Student: The target is a Bacteroidales 4'-phosphopantetheinyl transferase superfamily protein: MLRINDNIETVSEDTLIAEMALLPQWRRQEALRYKHMTGRRESVMAFRLLQEMTGIRDLEFVIGEHGKPSIKGHPELHFNLSHCHCAVACAVDDAPVGVDIERVGRYKRFLAECTLSDDEFHHIHYSSPDTSVPRPSAETDLLFTVLWTKKEALIKLLGIGIGSAEHIRNVLADYDGKVLFDTVVDKSGRYVCTEARFLSCAKLLMFGKKQ

The starting nanobody is: QVQLQESGGGLVQAGGSLRLSCAASGGTSSIRAMAWFRQAPGKAREFAAGIVVSSGYTDYEDSVKGRFTISRDNAKNTMYLQMNSLKPEDTAVYYCAAFADRPIGSLDLEVLKDYWGKGTQVTVSS

Modelled complex:
């Protein structure tokens, strides 16, 4: 299950203090280490969303030998958190999950040239594979943000159960039948959020066996 | 495996010019783009100029636009930064960076690069 709280920019300092009182003490202390209200707000509101989704008030994390956090006493619950300046996202599932949320408006051509495959680059700039008709710049920015959230969500998903992910190049086609992407675009165009999941438990068994 | 070597730094008076070079060697066929970053004393490293290998597309930080020109010699696998009308605020260590075809976990260009040079000092006196 994926939840998004996209009203975090309006959270007052007084409201944030009240929300911090609902955190476990260890998490409240971590939140107080943030120097800026923006980062503190994002951190607190993301954890609060996890508490609401799980119904667990006194969450504690256990860091496994593979660097993956789990919820103490609930190893069957998988979760992932992401935030940007305007929103926080939380995914909770009974299998590994990745989530990424990003603000629209971060497109730069140099960045796209550095990070996208040729197929992905063509896709965000042109309306079809066989035309040279360019998309409007706002559409390119949105599609870039969609591809970026897919790549980030996938990295977070694979970082749970897969060693080297150096070959993650083309999220348009390379993961068909392997990974399910679920992308949410904010109705007012502020952000994009993508959740990534494995399509089959059989693939977890394959990756878990020595071959 | 890509290796980057910068040269051309030094001391120059305000209004003067310098040309930085970055020679790339090793597995250079994987390089998609190259860039210059700079780090002034007490500041974070920041993007200054970049060039895309295949398209020749160039990009510049606003503070250097019109004064700095990035270029690349394909035959030598060498990137250049022509710096004109230098100001004391251009004083920094200048780093060459290269970007390869890999998954990347950040929108920050400083994290996105795969290879760094060792840097070359540029000092602009008033």
């Amino acid at each position: 299950m994926l939840r998004i709280n996209d009203n975090i920019e309006t959270v007052s300092e007084d409201t944030l203090i009240a929300e911090m009182a609902l955190l476990p003490q260890w998490r409240r202390q971590e939140a107080l280490r943030y120097k800026h209200m923006t980062g503190r707000r994002e951190s607190v509101m993301a954890f609060r969303l996890l508490q609401e989704m799980t119904g667990i008030r006194d969450l504690e994390f256990v860091i496994g030998e593979h660097g993956k956090p789990s919820i103490k006493g609930h190893p069957e619950l998988h979760f992932n958190l992401s935030h940007c300046h305007c929103a926080v996202a939380c995914a909770v599932d009974d299998a590994p999950v990745g989530v990424d949320i990003e603000r629209v408006g971060r497109y730069k051509r140099f960045l796209a040239e550095c990070t996208l495959s040729d197929d992905e680059f063509h896709h965000i700039h042109y309306s079809s594979p066989d035309t040279s008709v360019p998309r409007p710049s706002a559409e390119t920015d949105l599609l870039f943000t969609v591809l970026w959230t897919k790549k980030e969500a996938l990295i977070k998903l694979l970082g749970i159960g897969i060693g080297s992910a150096e070959h993650i190049r083309n999220v348009l086609a390379d993961y068909d039948g392997k990974v399910l992407f679920d992308t949410v675009v904010d109705k007012s165009g502020r952000y994009v959020c993508t959740e990534a999941r494995f399509l089959s438990c059989a693939k977890l068994l394959m990756f878990g066996k020595k071959q | 495996q890509v290796q980057l070597q910068e040269s051309g730094g030094g001391l120059v008076q305000a209004g003067g010019s310098l040309r930085l070079s970055c020679a790339a060697s090793g597995g250079t066929s994987s390089i998609r783009a190259m860039a210059w970053f700079r780090q002034a004393p007490g500041k974070a490293r920041e993007f200054a100029a970049g060039i895309v290998v295949s398209s020749g597309y160039t990009d510049y930080e606003d503070s250097v636009k019109g004064r700095f020109t990035i270029s690349r010699d394909n035959a030598k696998n060498t990137m250049y930064l022509q710096m004109n009308s230098l100001k004391p605020e251009d004083t920094a260590v200048y780093y060459c960076a290269a970007f390869a075809d890999r998954p990347i976990g950040s929108l920050d260009l400083e994290v996105l690069k795969d290879y760094w040079g060792k840097g070359t000092q540029v000092t602009v006196s008033s």

All structures and outcomes here are computed, not measured.

Numbering each chain sequentially, what about phenylalanine in place of Pro103, serine in place of Ile104 and phenylalanine in place of Leu107, all in CDR3?

Tutor: Pro103 touches the target's Ile168, Ile104 makes only glancing contacts, and Leu107 lies against target Glu102, Arg106, Leu111, Phe144 and Trp148. The mutant is a predicted gain and becomes the incumbent. Phe103 reaches target Thr115, Trp148, Lys151, Glu152 and Ile155, while Phe107 keeps most of leucine's partners. Broader packing may outweigh a lost hydrogen bond and salt bridge nearby.

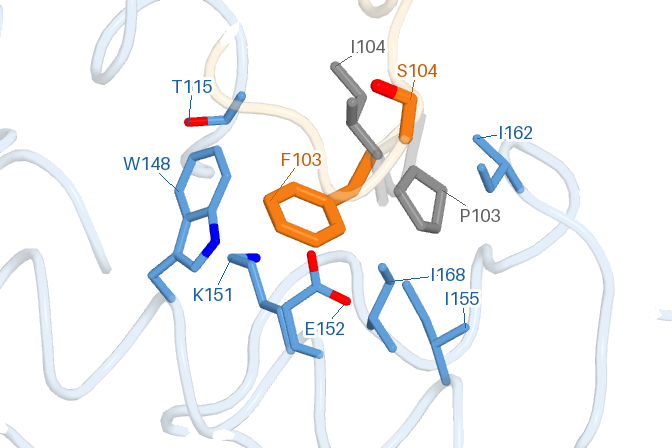
Phe103 and Ser104 near target Trp148, Ile155 and Ile162, with old side chains gray, new ones orange and target residues blue. Only one of the repeated predictions is pictured each time, with dashes for its possible hydrogen bonds; the text goes by what most predictions agree on, which may be fewer bonds.

Student: And glutamate in place of Asp114?

Tutor: This CDR3 aspartate has no stable partner. The predicted loss is large, with no reliable binding mode, and the contacts don't explain it.

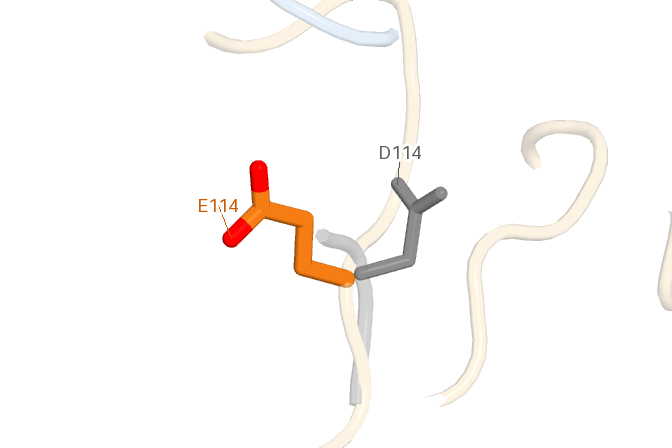
Glutamate in place of Asp114, overlaid on the earlier pose, with no target residue close enough to draw.

Student: Isoleucine in place of Phe107?

Tutor: The ring rests on target Glu102, Arg106, Leu111 and Trp148. A large predicted loss follows, leaving the placement uncertain. Since leucine fits here, isoleucine's branching near the backbone may be the problem.

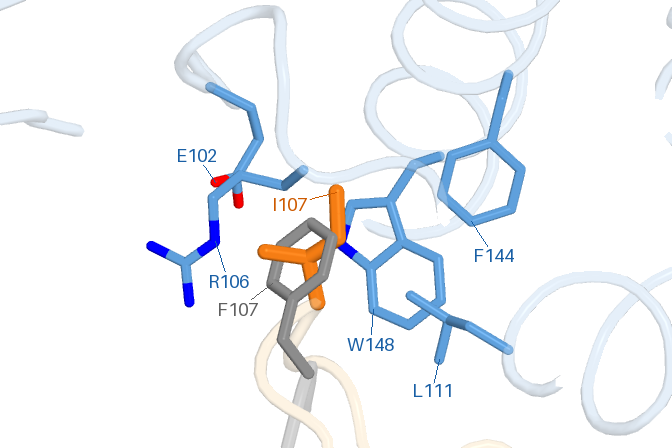
Isoleucine in place of Phe107, near target Arg106, Leu111 and Trp148.

Student: Phenylalanine in place of Lys113?

Tutor: That CDR3 lysine makes no lasting contact. This is a predicted gain, and we keep it. Phe113 meets the target's Phe110, which the binder's Ala33 and Phe99 release. An aromatic ring probably covers that hydrophobic side chain better.

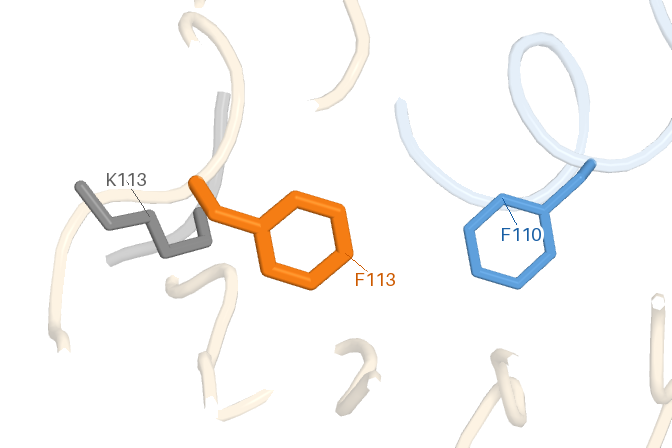
Phenylalanine in place of Lys113, beside target Phe110.

Student: Histidine in place of Tyr57, tryptophan in place of Phe103 and proline in place of Ser106?

Tutor: Tyr57, in CDR2, covers target Arg109, Phe110 and Glu113. Phe103 fills its site, now including target Ile168, and Ser106 grazes target Trp148 and Glu152. Together they bring a large predicted loss and no dependable pose. Tryptophan may be too bulky, or proline may distort the loop.

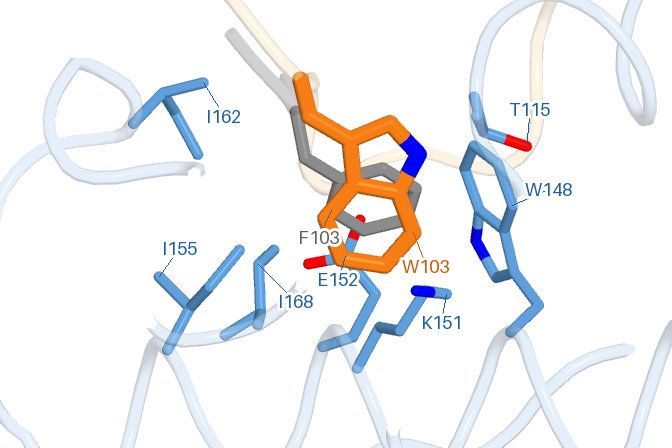
Tryptophan in place of Phe103, near target Trp148, Glu152 and Ile155.

Student: Isoleucine in place of Val52, lysine in place of Ser54 and glutamate in place of Asp114?

Tutor: In CDR2, Val52 contacts target Phe110 and Glu113. The other two have no regular partner. A predicted gain makes this the incumbent. Ile52 keeps valine's partners, Lys54 forms a salt bridge with target Asp118, and the binder's Asp101 and Phe103 gain backbone hydrogen bonds to target Ala165 and Gly163. The charge pair plausibly helps, though it isn't tested alone. Glu114 still holds nothing, and is tolerated here despite its earlier loss.

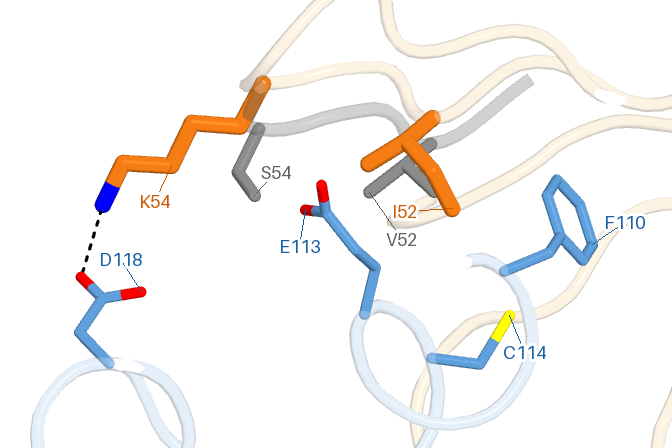
Ile52 and Lys54 near target Phe110, Glu113 and Asp118.

Student: What about proline in place of Phe103?

Tutor: Phe103 has its broad packing plus the bond to target Gly163. Reverting gives a predicted loss. Proline reaches only target Ile155 and Ala165, and both new backbone bonds vanish. It is smaller and lacks a backbone NH, so it probably anchors the loop less well.

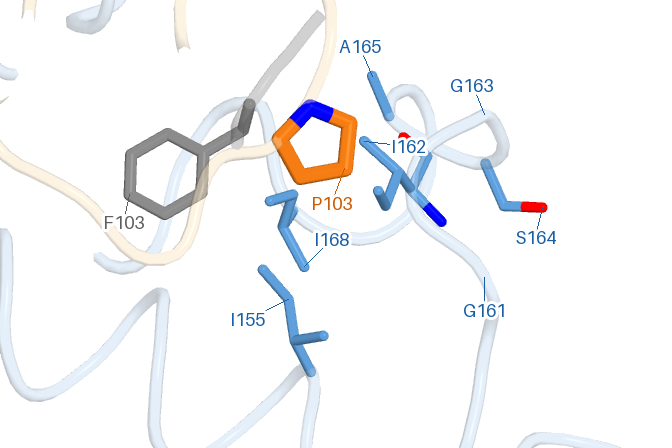
Proline in place of Phe103, near target Ile155, Gly163 and Ala165.

Student: Alanine in place of Gly105, tryptophan in place of Leu109 and tyrosine in place of Leu112?

Tutor: Within CDR3, Gly105 skims target Trp148 and Glu152, Leu109 meets target Phe110, and Leu112 meets target Cys114 and Thr115. The result is a predicted loss. Trp109 adds target Lys108, and Tyr112 reaches target Leu111 and Trp148, but the binder's framework Phe47 leaves target Phe110 and its Asp101 loses the backbone bond. Extra bulk may displace neighbours.

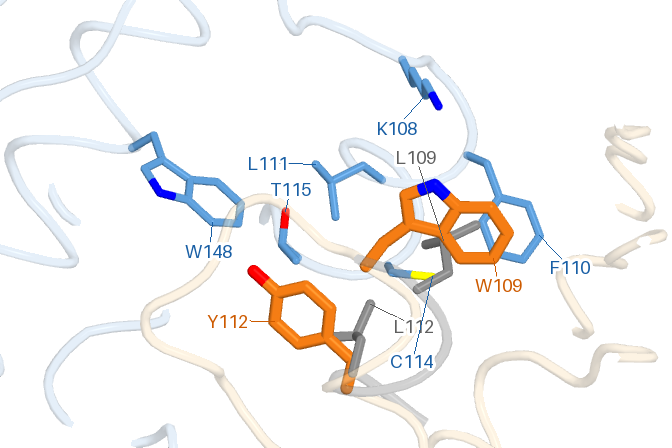
Tyr112 and Trp109 near target Lys108, Phe110 and Trp148.

Student: Histidine in place of Arg32, serine in place of Asp101 and phenylalanine in place of Leu112?

Tutor: Arg32, in CDR1, hydrogen-bonds to the backbone of target Leu116. Asp101 bonds to target Ser164 and Ala165 and pairs with target Arg169. Leu112 sits as before. This too is a predicted loss. Phe112 adds target Leu111 and Trp148, but His32 and Ser101 hold nothing steadily, so the packing apparently cannot replace the polar links.

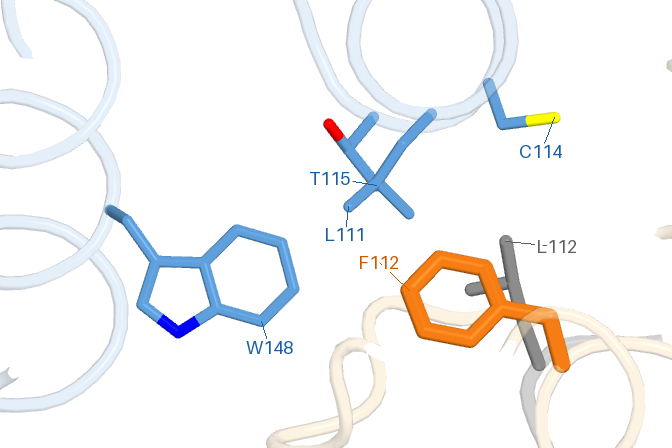
Phenylalanine in place of Leu112, near target Leu111, Cys114 and Trp148.

Student: Aspartate in place of Phe107, phenylalanine in place of Leu109 and leucine in place of Phe113?

Tutor: Phe107 adjoins target Leu111 and Trp148, and the others touch target Phe110. The predicted loss is large, and the binder shifts. Asp107 finds no partner, Phe109 moves to target Leu154, Leu158 and Tyr175, and Leu113 to target Glu166. A charge likely suits the partly hydrophobic site of residue 107 poorly.

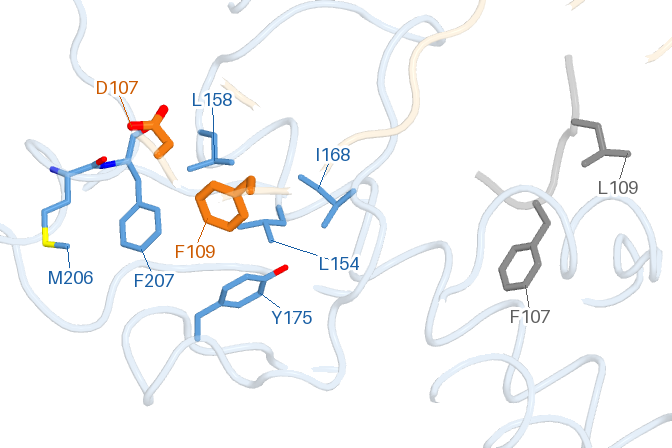
Phe109 and Asp107, with the old binder overlaid on the new pose, and target Leu154, Leu158 and Tyr175 drawn.

Student: Lysine in place of Phe103?

Tutor: The ring lies against target Trp148, Glu152 and Ile155, among others. Lysine produces a predicted loss. It makes no persistent contact, and the binder's Arg102 takes over target Trp148 and Glu152. The site seems to prefer a hydrophobic ring, despite its glutamate.

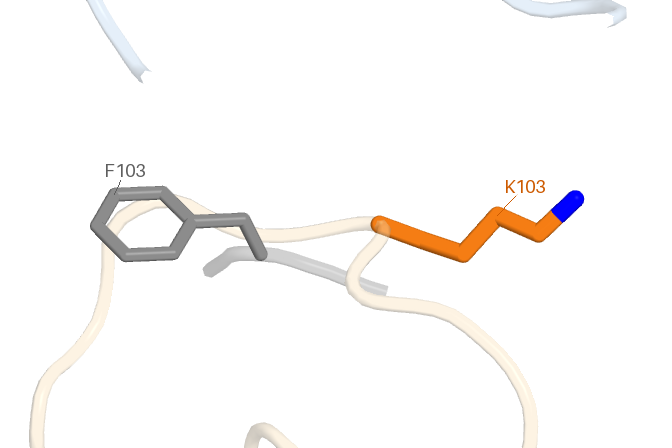
Lysine in place of Phe103, with the old binder overlaid on the new pose and no target residue close enough to draw.

Student: Glycine in place of Arg32, arginine in place of Tyr57 and threonine in place of Leu109?

Tutor: Arg32 holds target Leu116's backbone, Tyr57 touches target Arg109 and Phe110, and Leu109 also touches that phenylalanine. No convincing complex emerges, a large predicted loss. Stripping cover from target Phe110 while putting like charges together could explain it.

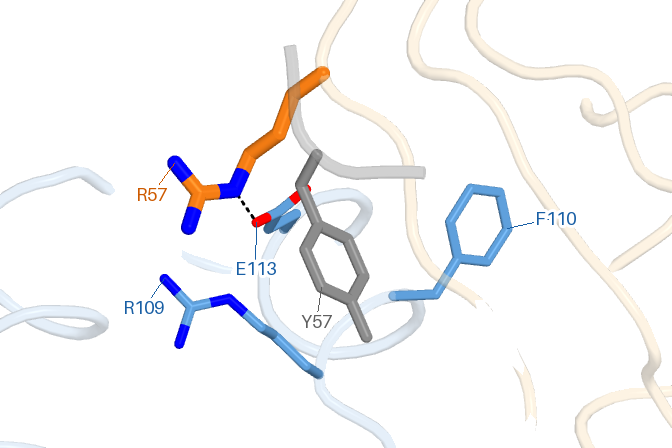
Arginine in place of Tyr57, near target Arg109, Phe110 and Glu113.

Student: Glycine in place of Tyr57, tyrosine in place of Phe103 and tyrosine in place of Phe107?

Tutor: Tyr57 covers target Arg109 and Phe110, while both phenylalanines flank target Trp148. The mutant suffers a large predicted loss. Both new tyrosines still pack, and Tyr103 hydrogen-bonds to target Glu152, but Gly57 contacts nothing and the binder's Leu109 leaves target Phe110. Uncovering that ring may matter, though the hydroxyls could share the blame.

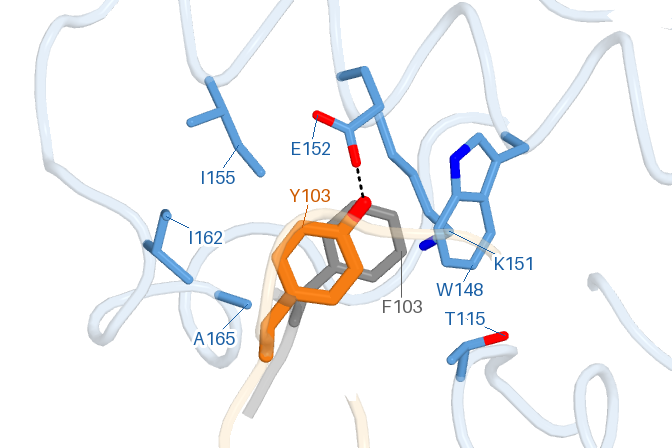
Tyrosine in place of Phe103, near target Trp148, Glu152 and Ile155.

Student: Arginine in place of Gly50, glutamine in place of Arg102 and aspartate in place of Ser106?

Tutor: Gly50, in CDR2, brushes target Phe110, Arg102 leans on target Ile162, and Ser106 grazes target Trp148 and Glu152. Here the predicted loss is large. Arg50 contacts target Phe110, perhaps crowding out the binder's Phe47 and Asp59, which both leave it. Gln102 loses its hold, and target Glu152 may repel Asp106.

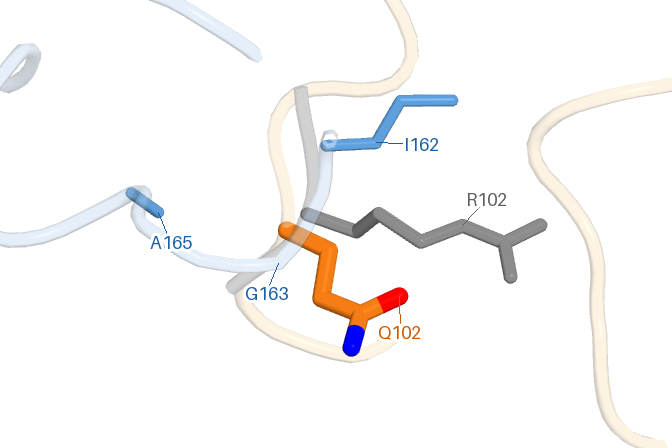
Glutamine in place of Arg102, near target Ile162, Gly163 and Ala165.

Student: Histidine in place of Ser104, arginine in place of Gly105 and histidine in place of Phe107?

Tutor: Ser104 just reaches target Ile162, Gly105 skims target Trp148 and Glu152, and Phe107 sits as before. It comes out as a predicted loss. His104 has no steady partner, Arg105 lies against target Glu152, and His107 keeps phenylalanine's partners. The contacts explain little, though histidine may be too polar there.

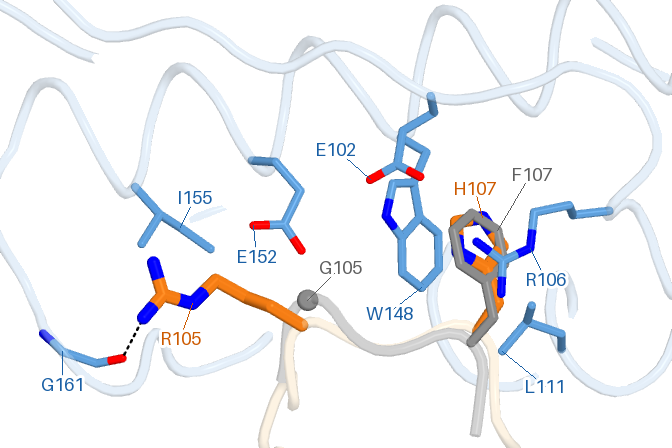
His107 and Arg105 near target Leu111, Trp148 and Glu152.

Student: Which design is best overall?

Tutor: The incumbent with Ile52, Lys54, Phe103, Ser104, Phe107, Phe113 and Glu114, a large predicted gain over the start with a confidently modelled interface: QVQLQESGGGLVQAGGSLRLSCAASGGTSSIRAMAWFRQAPGKAREFAAGIIVKSGYTDYEDSVKGRFTISRDNAKNTMYLQMNSLKPEDTAVYYCAAFADRFSGSFDLEVLFEYWGKGTQVTVSS

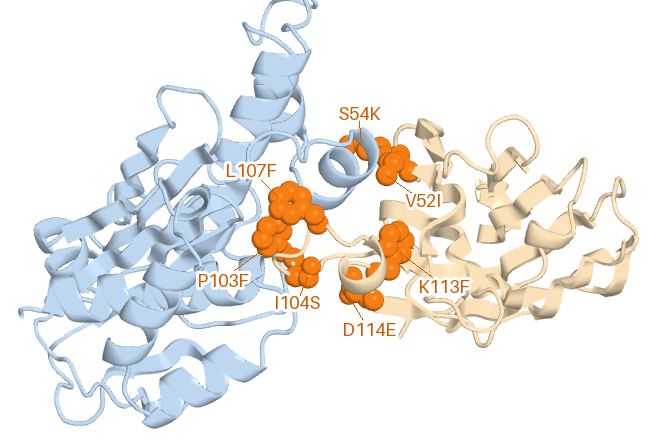
The final complex, with the target pale blue, the binder pale orange and side chains differing from the start as orange spheres.

Student: What does this target want?

Tutor: The predictions favor phenylalanines at binder positions 103 and 107, flanking target Trp148, and hydrophobic cover for target Phe110 from Phe47, Ile52, Tyr57, Leu109 and Phe113. Single mutations support positions 103, 107 and 113 most directly. Around this core, they favor the binder's Lys54 facing target Asp118, its Asp101 facing target Arg169, and its Arg32 bonding to the target backbone.

Avoid proline or lysine at 103 and isoleucine at 107. Less certainly, since these mutations come in groups, avoid a charge at 107, losing the tyrosine at 57, and extra bulk at 50, 109 or 112.